Nanobody design against a Rhizobiaceae DUF982 protein

The target is a DUF982 domain-containing protein from Rhizobiaceae, and the sequence used may be a single domain of it.

Target sequence: MHVHSWKPAVEIEIGLGKYRHIATVEDAARQLLGDWPSSGKAFVRAQQACLDAIEEKASTDRARKAFIDACREADIFVRN

The site spans a mostly helical surface, the loop beside it and the N-terminus. The binder is a 121-residue nanobody (VHH), which meets this site with all three CDRs and part of its framework.

Starting nanobody: QVQLQESGGGLEQPGGSLRLSCATSGVIGEIILTGWYRQAPGKQRELVATFRKSGKTNYADFVEGRFTISRDNAKNTVYLQMNGLRPEDTAVYYCHALVQPPNSPDLSVYWGQGTQVTVSS

In silico complex, binder last:
Amino acid sequence: MHVHSWKPAVEIEIGLGKYRHIATVEDAARQLLGDWPSSGKAFVRAQQACLDAIEEKASTDRARKAFIDACREADIFVRN
Amino acid sequence: QVQLQESGGGLEQPGGSLRLSCATSGVIGEIILTGWYRQAPGKQRELVATFRKSGKTNYADFVEGRFTISRDNAKNTVYLQMNGLRPEDTAVYYCHALVQPPNSPDLSVYWGQGTQVTVSS
Repeated sequence: MHVHSWKPAVEIEIGLGKYRHIATVEDAARQLLGDWPSSGKAFVRAQQACLDAIEEKASTDRARKAFIDACREADIFVRN
Repeated sequence: QVQLQESGGGLEQPGGSLRLSCATSGVIGEIILTGWYRQAPGKQRELVATFRKSGKTNYADFVEGRFTISRDNAKNTVYLQMNGLRPEDTAVYYCHALVQPPNSPDLSVYWGQGTQVTVSS
């Protein structure tokens, strides 16, 4: 029904010069739970933060920050 | 109606083992993740292990190789084999699932009722 949007979108590199536009908690969760290349502490925090945001127990901004941290942990480039 | 049916909790001694089960039914759409969280009294719920649609698994650091998550697709059941139990593993363990409904950008979150695991000191 409704997704949990955040601003600004997070743009993650998926190939040389190619980016994916991640503007919702649900899209971020799908990235983390697909072929995500790492499973360290930032990944675990991002997974939990996204879940909390989907359940409206915490802000979408917290999930956004946690997702960016997980990208950095996984060496996925984020363009501003 | 999606239902998550948990079983397998109980009382164990340090170093003992338990196997938790979570059977899923009633899913319309695609299960993206099934997994286990735990919550001890006075603490926040924390991730234990997940089994992703891709078949990849991940574990929290505190697991330290002692737990193994697995899935039996024919039974739509996910297991958590818990070995080397410690008193600090005492918590309510919750099965959970994330489901992608068909033709929707939403994700639906489902939780089991929880099963108590108690490891004596």

Residues are numbered sequentially along each chain, not by an antibody scheme. The structures here are all computed rather than measured, so every effect on binding is a prediction. Swaps are always in the binder, and each design is compared with the parent sequence, meaning the best one so far.

Design 1. L107A is predicted to impair binding severely. In the parent sequence, this CDR3 leucine rests against target E26 and I54; with alanine, the nanobody cannot be placed reliably. A methyl group is probably too short to reach the nonpolar surface that leucine covers.

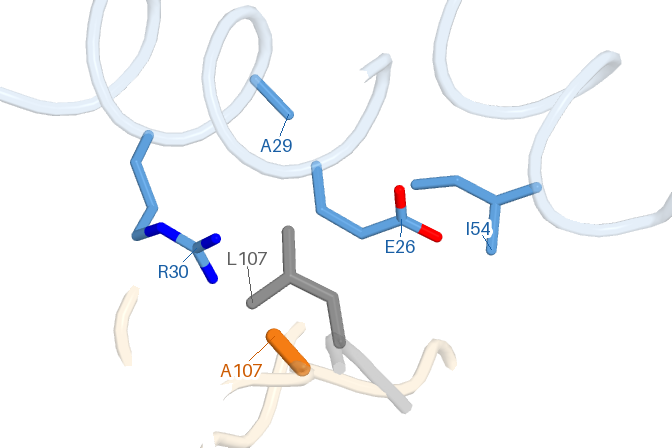
L107A laid onto the parent's pose near target E26, R30 and I54, with the old side chain gray, the new one orange and target residues blue. Throughout, dashed lines are the polar contacts of just the one model drawn; a bond that most other predictions lack is treated as absent in the text.

Design 2. K56F underperforms by a wide margin in silico. The CDR2 lysine forms a salt bridge with target D35, and the variant has no dependable binding mode. Phenylalanine offers neither a charge nor a side-chain hydrogen-bond donor, which likely makes it a poor partner for this polar stretch of loop.

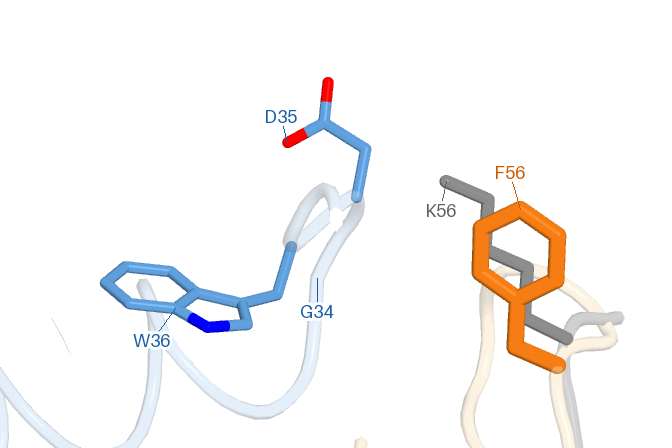
K56F beside target G34, D35 and W36.

Design 3. N58Y, in CDR2, is predicted to impair binding. Asparagine lies against target F43, and the larger tyrosine also reaches S39 and V44. Meanwhile, binder framework residues R45, L47 and D61 lose their contacts with target Q48, V44 and K41, respectively. The local gain may come at the cost of how the rest of the nanobody sits.

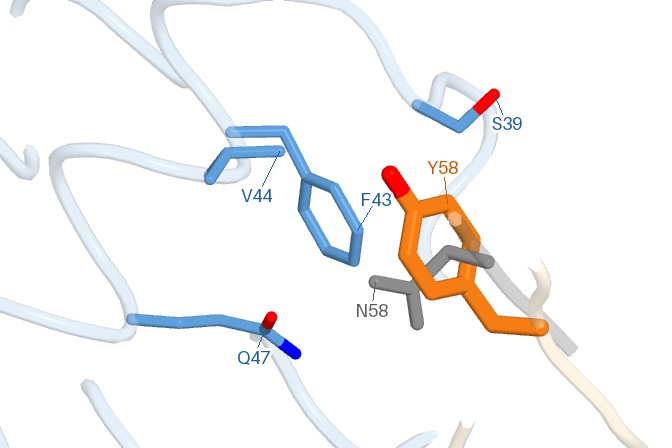
N58Y with target S39, F43, V44 and Q47.

Design 4. I32V underperforms in silico. Isoleucine in CDR1 packs against target L33, whereas valine, one carbon smaller, only grazes it. That hydrophobic contact appears to need the extra reach.

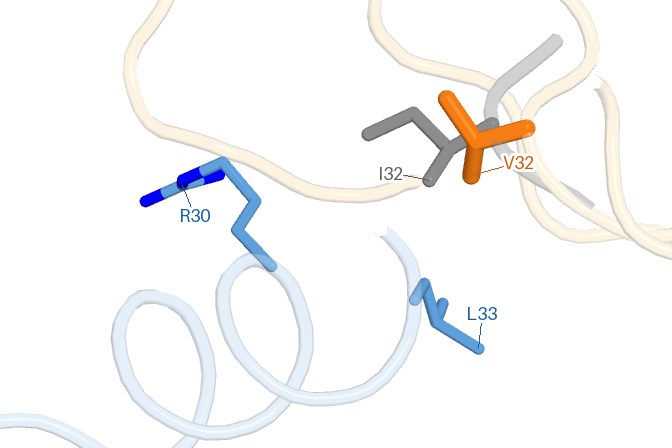
I32V next to target R30 and L33.

Design 5. K56R/H96W/P105N is predicted to impair binding sharply. In the parent sequence, K56 pairs with target D35, H96 in CDR3 brushes target L51, and P105 lies on target V3 while making a backbone hydrogen bond to R30. The variant's placement is uncertain. Arginine keeps the charge, but its different shape, the bulk of tryptophan or the loss of proline's rigidity could each be responsible.

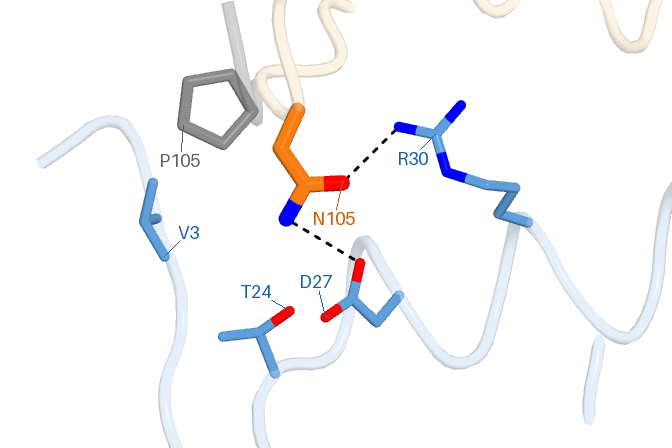
P105N near target V3, D27 and R30.

Design 6. In silico, K56H/V109K falls far below the parent sequence. No convincing complex emerges. Histidine is shorter than lysine and mostly uncharged, so it is a weak substitute opposite target D35. V109 in CDR3 sits against target L51, I54 and E55, where lysine would bring a charge to a largely nonpolar contact. Either swap could account for the result.

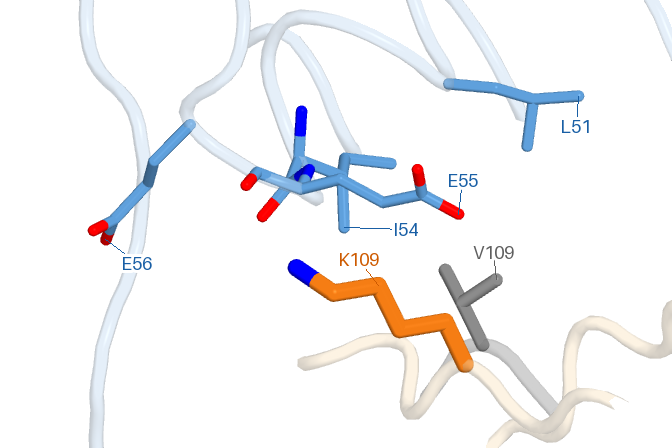
V109K facing target L51, I54 and E55.

Design 7. D106Q is predicted to improve binding. The CDR3 aspartate touches target M1 and hydrogen-bonds to its backbone. Glutamine keeps both interactions and extends to target H2, suggesting that a longer, neutral side chain fits the N-terminus better. This design becomes the parent sequence.

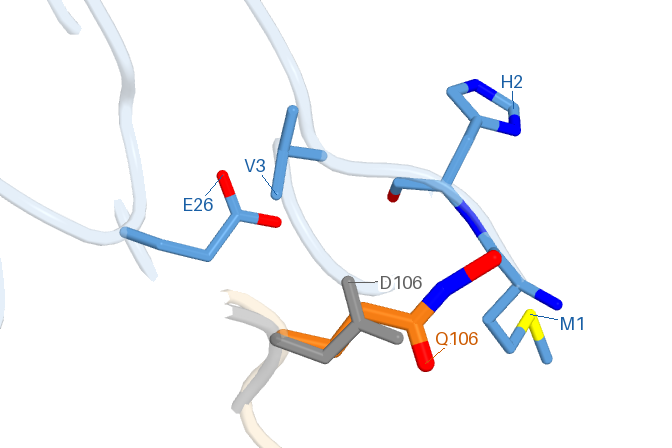
D106Q with target M1, H2, V3 and E26.

Design 8. R52D/Q106L outperforms the new parent sequence in silico. At CDR2 position 52, aspartate keeps arginine's contact with target L33 but gives up F43 and a hydrogen bond to the L32 backbone. Leucine at 106 trades the hydrogen bond to target M1 for nonpolar packing that now covers V3 as well as M1 and H2.

Elsewhere, binder S54 and K56 gain hydrogen bonds to the backbone of target G34 and S38, respectively, and K56 reaches F43. Binder Y37 loses target L51, and D61 loses its salt bridge with target K41. Neither swap can be credited alone, and both are carried forward.

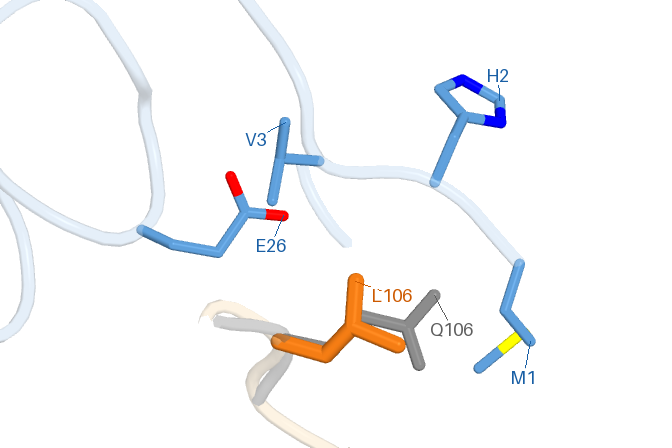
Q106L beside target M1, H2, V3 and E26.

Design 9. N58W is predicted to impair binding greatly. Asparagine by now makes only glancing contact with target V44, while tryptophan packs against S39, F43 and V44 and hydrogen-bonds to the S39 backbone. Binder Y37 regains target L51, but H96 loses it, and S54 loses its bond to target G34. These contacts do not readily explain so large a drop.

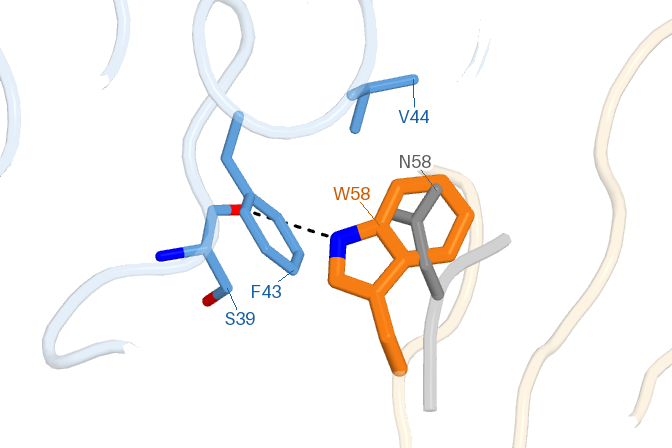
N58W against target S39, F43 and V44.

Design 10. D52Y/L107E/V109A underperforms heavily in silico. The complex is too uncertain to read new contacts from. Tyrosine adds bulk beside target L33, glutamate would put a negative charge next to target E26, and alanine offers less surface to target I54 and E55. All are plausible liabilities, but their effects cannot be separated.

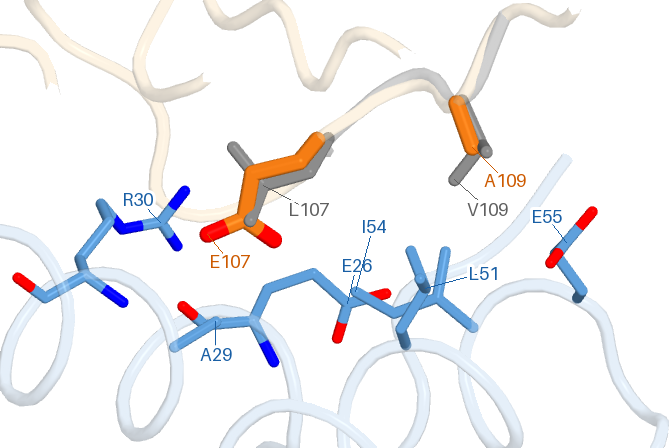
L107E/V109A laid onto the parent's pose, with target E26, L51, I54 and E55.

Design 11. L98F is predicted to impair binding. This CDR3 leucine only skims target L33, L51 and I54, whereas phenylalanine packs against L33 and L51. Binder Y37 and W111 also gain target L51, and I32 gains R30. However, H96 loses target L51 and S54 loses its bond to target G34. The ring may displace its neighbors, though the contacts give no clear cause.

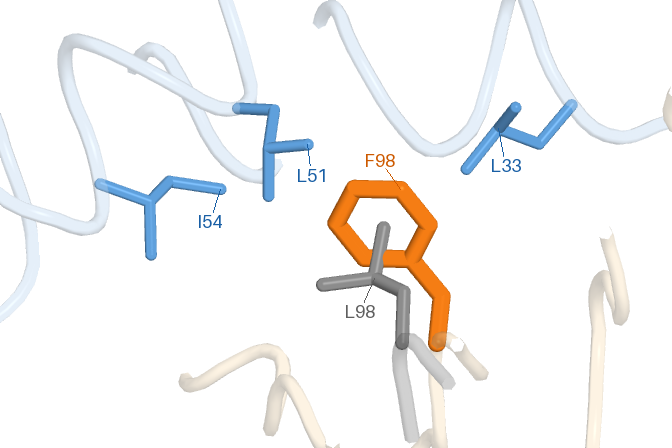
L98F among target L33, L51 and I54.

Design 12. K56R/P105L/L107V strongly underperforms in silico. The model finds no trustworthy arrangement for the pair. In the parent sequence, K56 now hydrogen-bonds to the backbone of target W36 and S38 and lies on F43, a geometry arginine may not reproduce. Leucine at 105 removes proline's constraint near target V3 and R30, and valine at 107 shortens the reach toward target E26 and I54. No single swap is isolated.

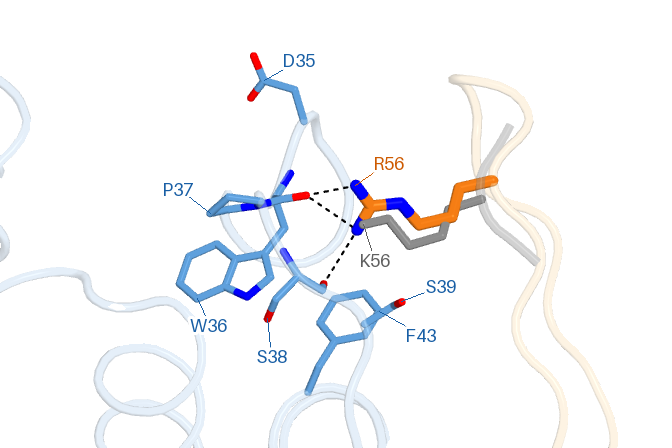
K56R near target D35, W36, S38 and F43.

Design 13. S54T/H96V/V109Y is predicted to impair binding substantially. The parent sequence uses S54 at the target G34 backbone, H96 at target L51, and V109 at target I54 and E55. The variant has no well-defined position on the target. Crowding by tyrosine is one possibility, but threonine's added methyl or the loss of the histidine ring could also matter.

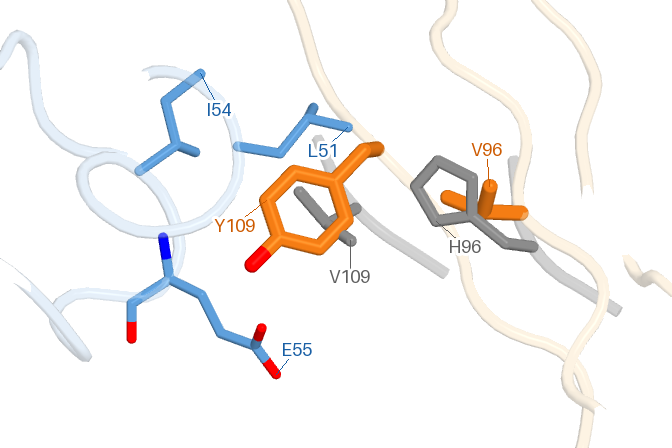
V109Y and H96V with target L51, I54 and E55.

Design 14. K53I/N58W/P101H outperforms the parent sequence by a wide margin in silico. K53 in CDR2 lightly touches target L33 and G34, and isoleucine makes no lasting contact. W58 again covers target S39, F43 and V44 and bonds to the S39 backbone. In CDR3, histidine at 101 reaches target M1, where proline had no stable partner. Binder D52 takes over from S54 in bonding to the target G34 backbone, while K56 lets go of target S38 and F43.

N58W alone made the same local contacts in design 9 and fared badly, so the gain evidently depends on K53I, P101H or both. All three swaps enter the parent sequence.

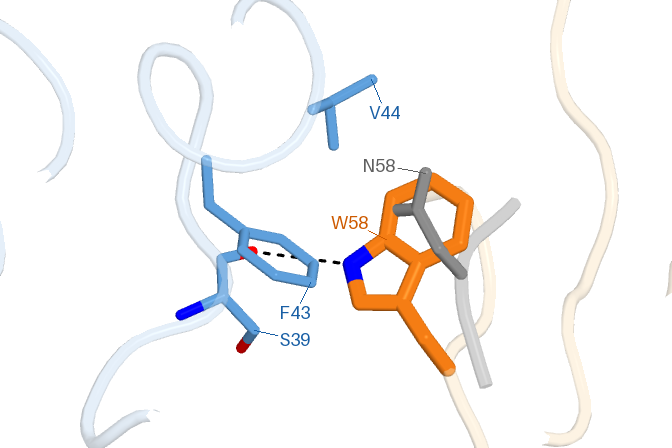
N58W with target S39, F43 and V44.

Design 15. D52I/L107K/V109T is predicted to impair binding markedly. The docking is again unreliable. D52 contacts target L33 and bonds to the G34 backbone, a bond that an isoleucine side chain cannot make. Lysine at 107 and threonine at 109 both add polarity against target I54. Lysine could in principle pair with target E26, but that does not rescue this combination.

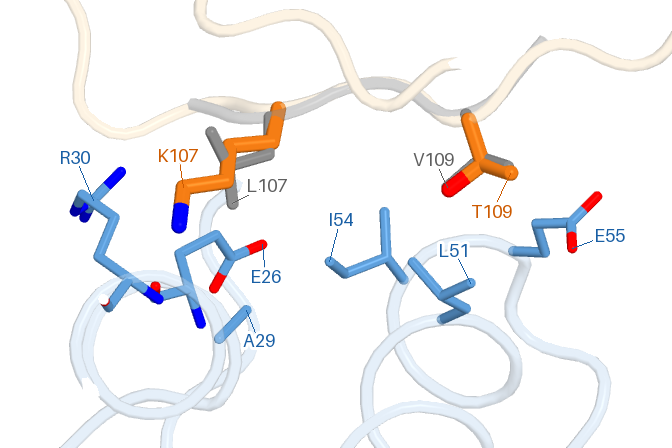
L107K/V109T laid onto the parent's pose, near target E26, L51, I54 and E55.

Design 16. P105L is predicted to leave binding about unchanged. Leucine retains the backbone hydrogen bond to target R30 but loses proline's contact with V3, while binder W111 gains packing against target E55. Proline therefore seems dispensable here, which points toward K56R or L107V as the trouble in design 12, although the parent differed. The swap is not kept.

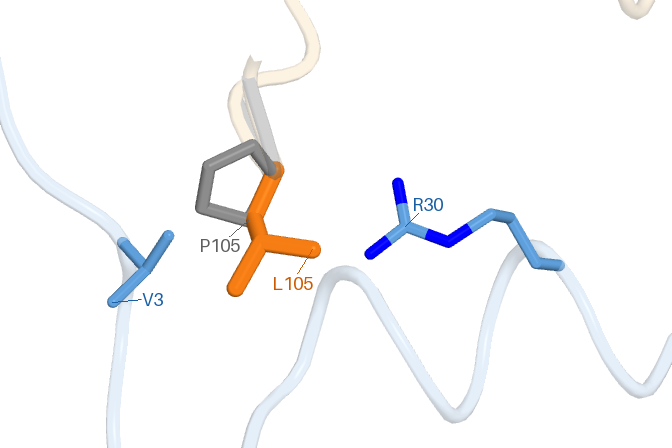
P105L beside target V3 and R30.

The best sequence overall is design 14, which far outperforms the start in silico and has a confidently modeled interface. Relative to the start, it carries R52D/K53I/N58W/P101H/D106L.

Final nanobody: QVQLQESGGGLEQPGGSLRLSCATSGVIGEIILTGWYRQAPGKQRELVATFDISGKTWYADFVEGRFTISRDNAKNTVYLQMNGLRPEDTAVYYCHALVQHPNSPLLSVYWGQGTQVTVSS

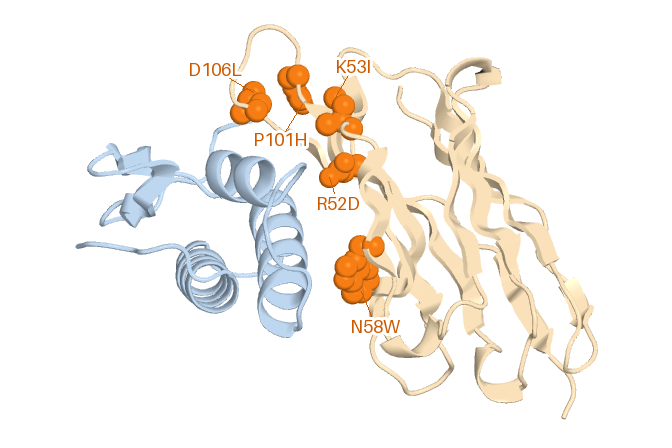
The whole final complex, with the target pale blue, the binder pale orange and side chains that differ from the start as orange spheres.

The predictions favor aliphatic side chains on the target's nonpolar patches: binder I32 on target L33, L98 on L51, L107 on E26 and I54, and V109 on L51, I54 and E55. Size matters in both directions, since shrinking 32 or 107 and enlarging 98 each impair predicted binding. Every design that replaces V109 also underperforms, though always alongside other swaps. At the target's N-terminus, the favored design has an uncharged side chain at 106, with L106 across M1, H2 and V3 and H101 beside M1.

The target's loop is best served in these models by partners for its backbone: binder D52 for G34, K56 for W36 and W58 for S39. No design lacking K56 holds up. Binder Q100 and P105 hydrogen-bond to target R30, and in the framework Y37 packs against target Q48 and W111 bonds to E55. The predictions argue against charges at 107 or 109, on the evidence of combined swaps, and against adding an aromatic ring just to gain contacts: tryptophan at 58 is favored only in the company of I53 and H101.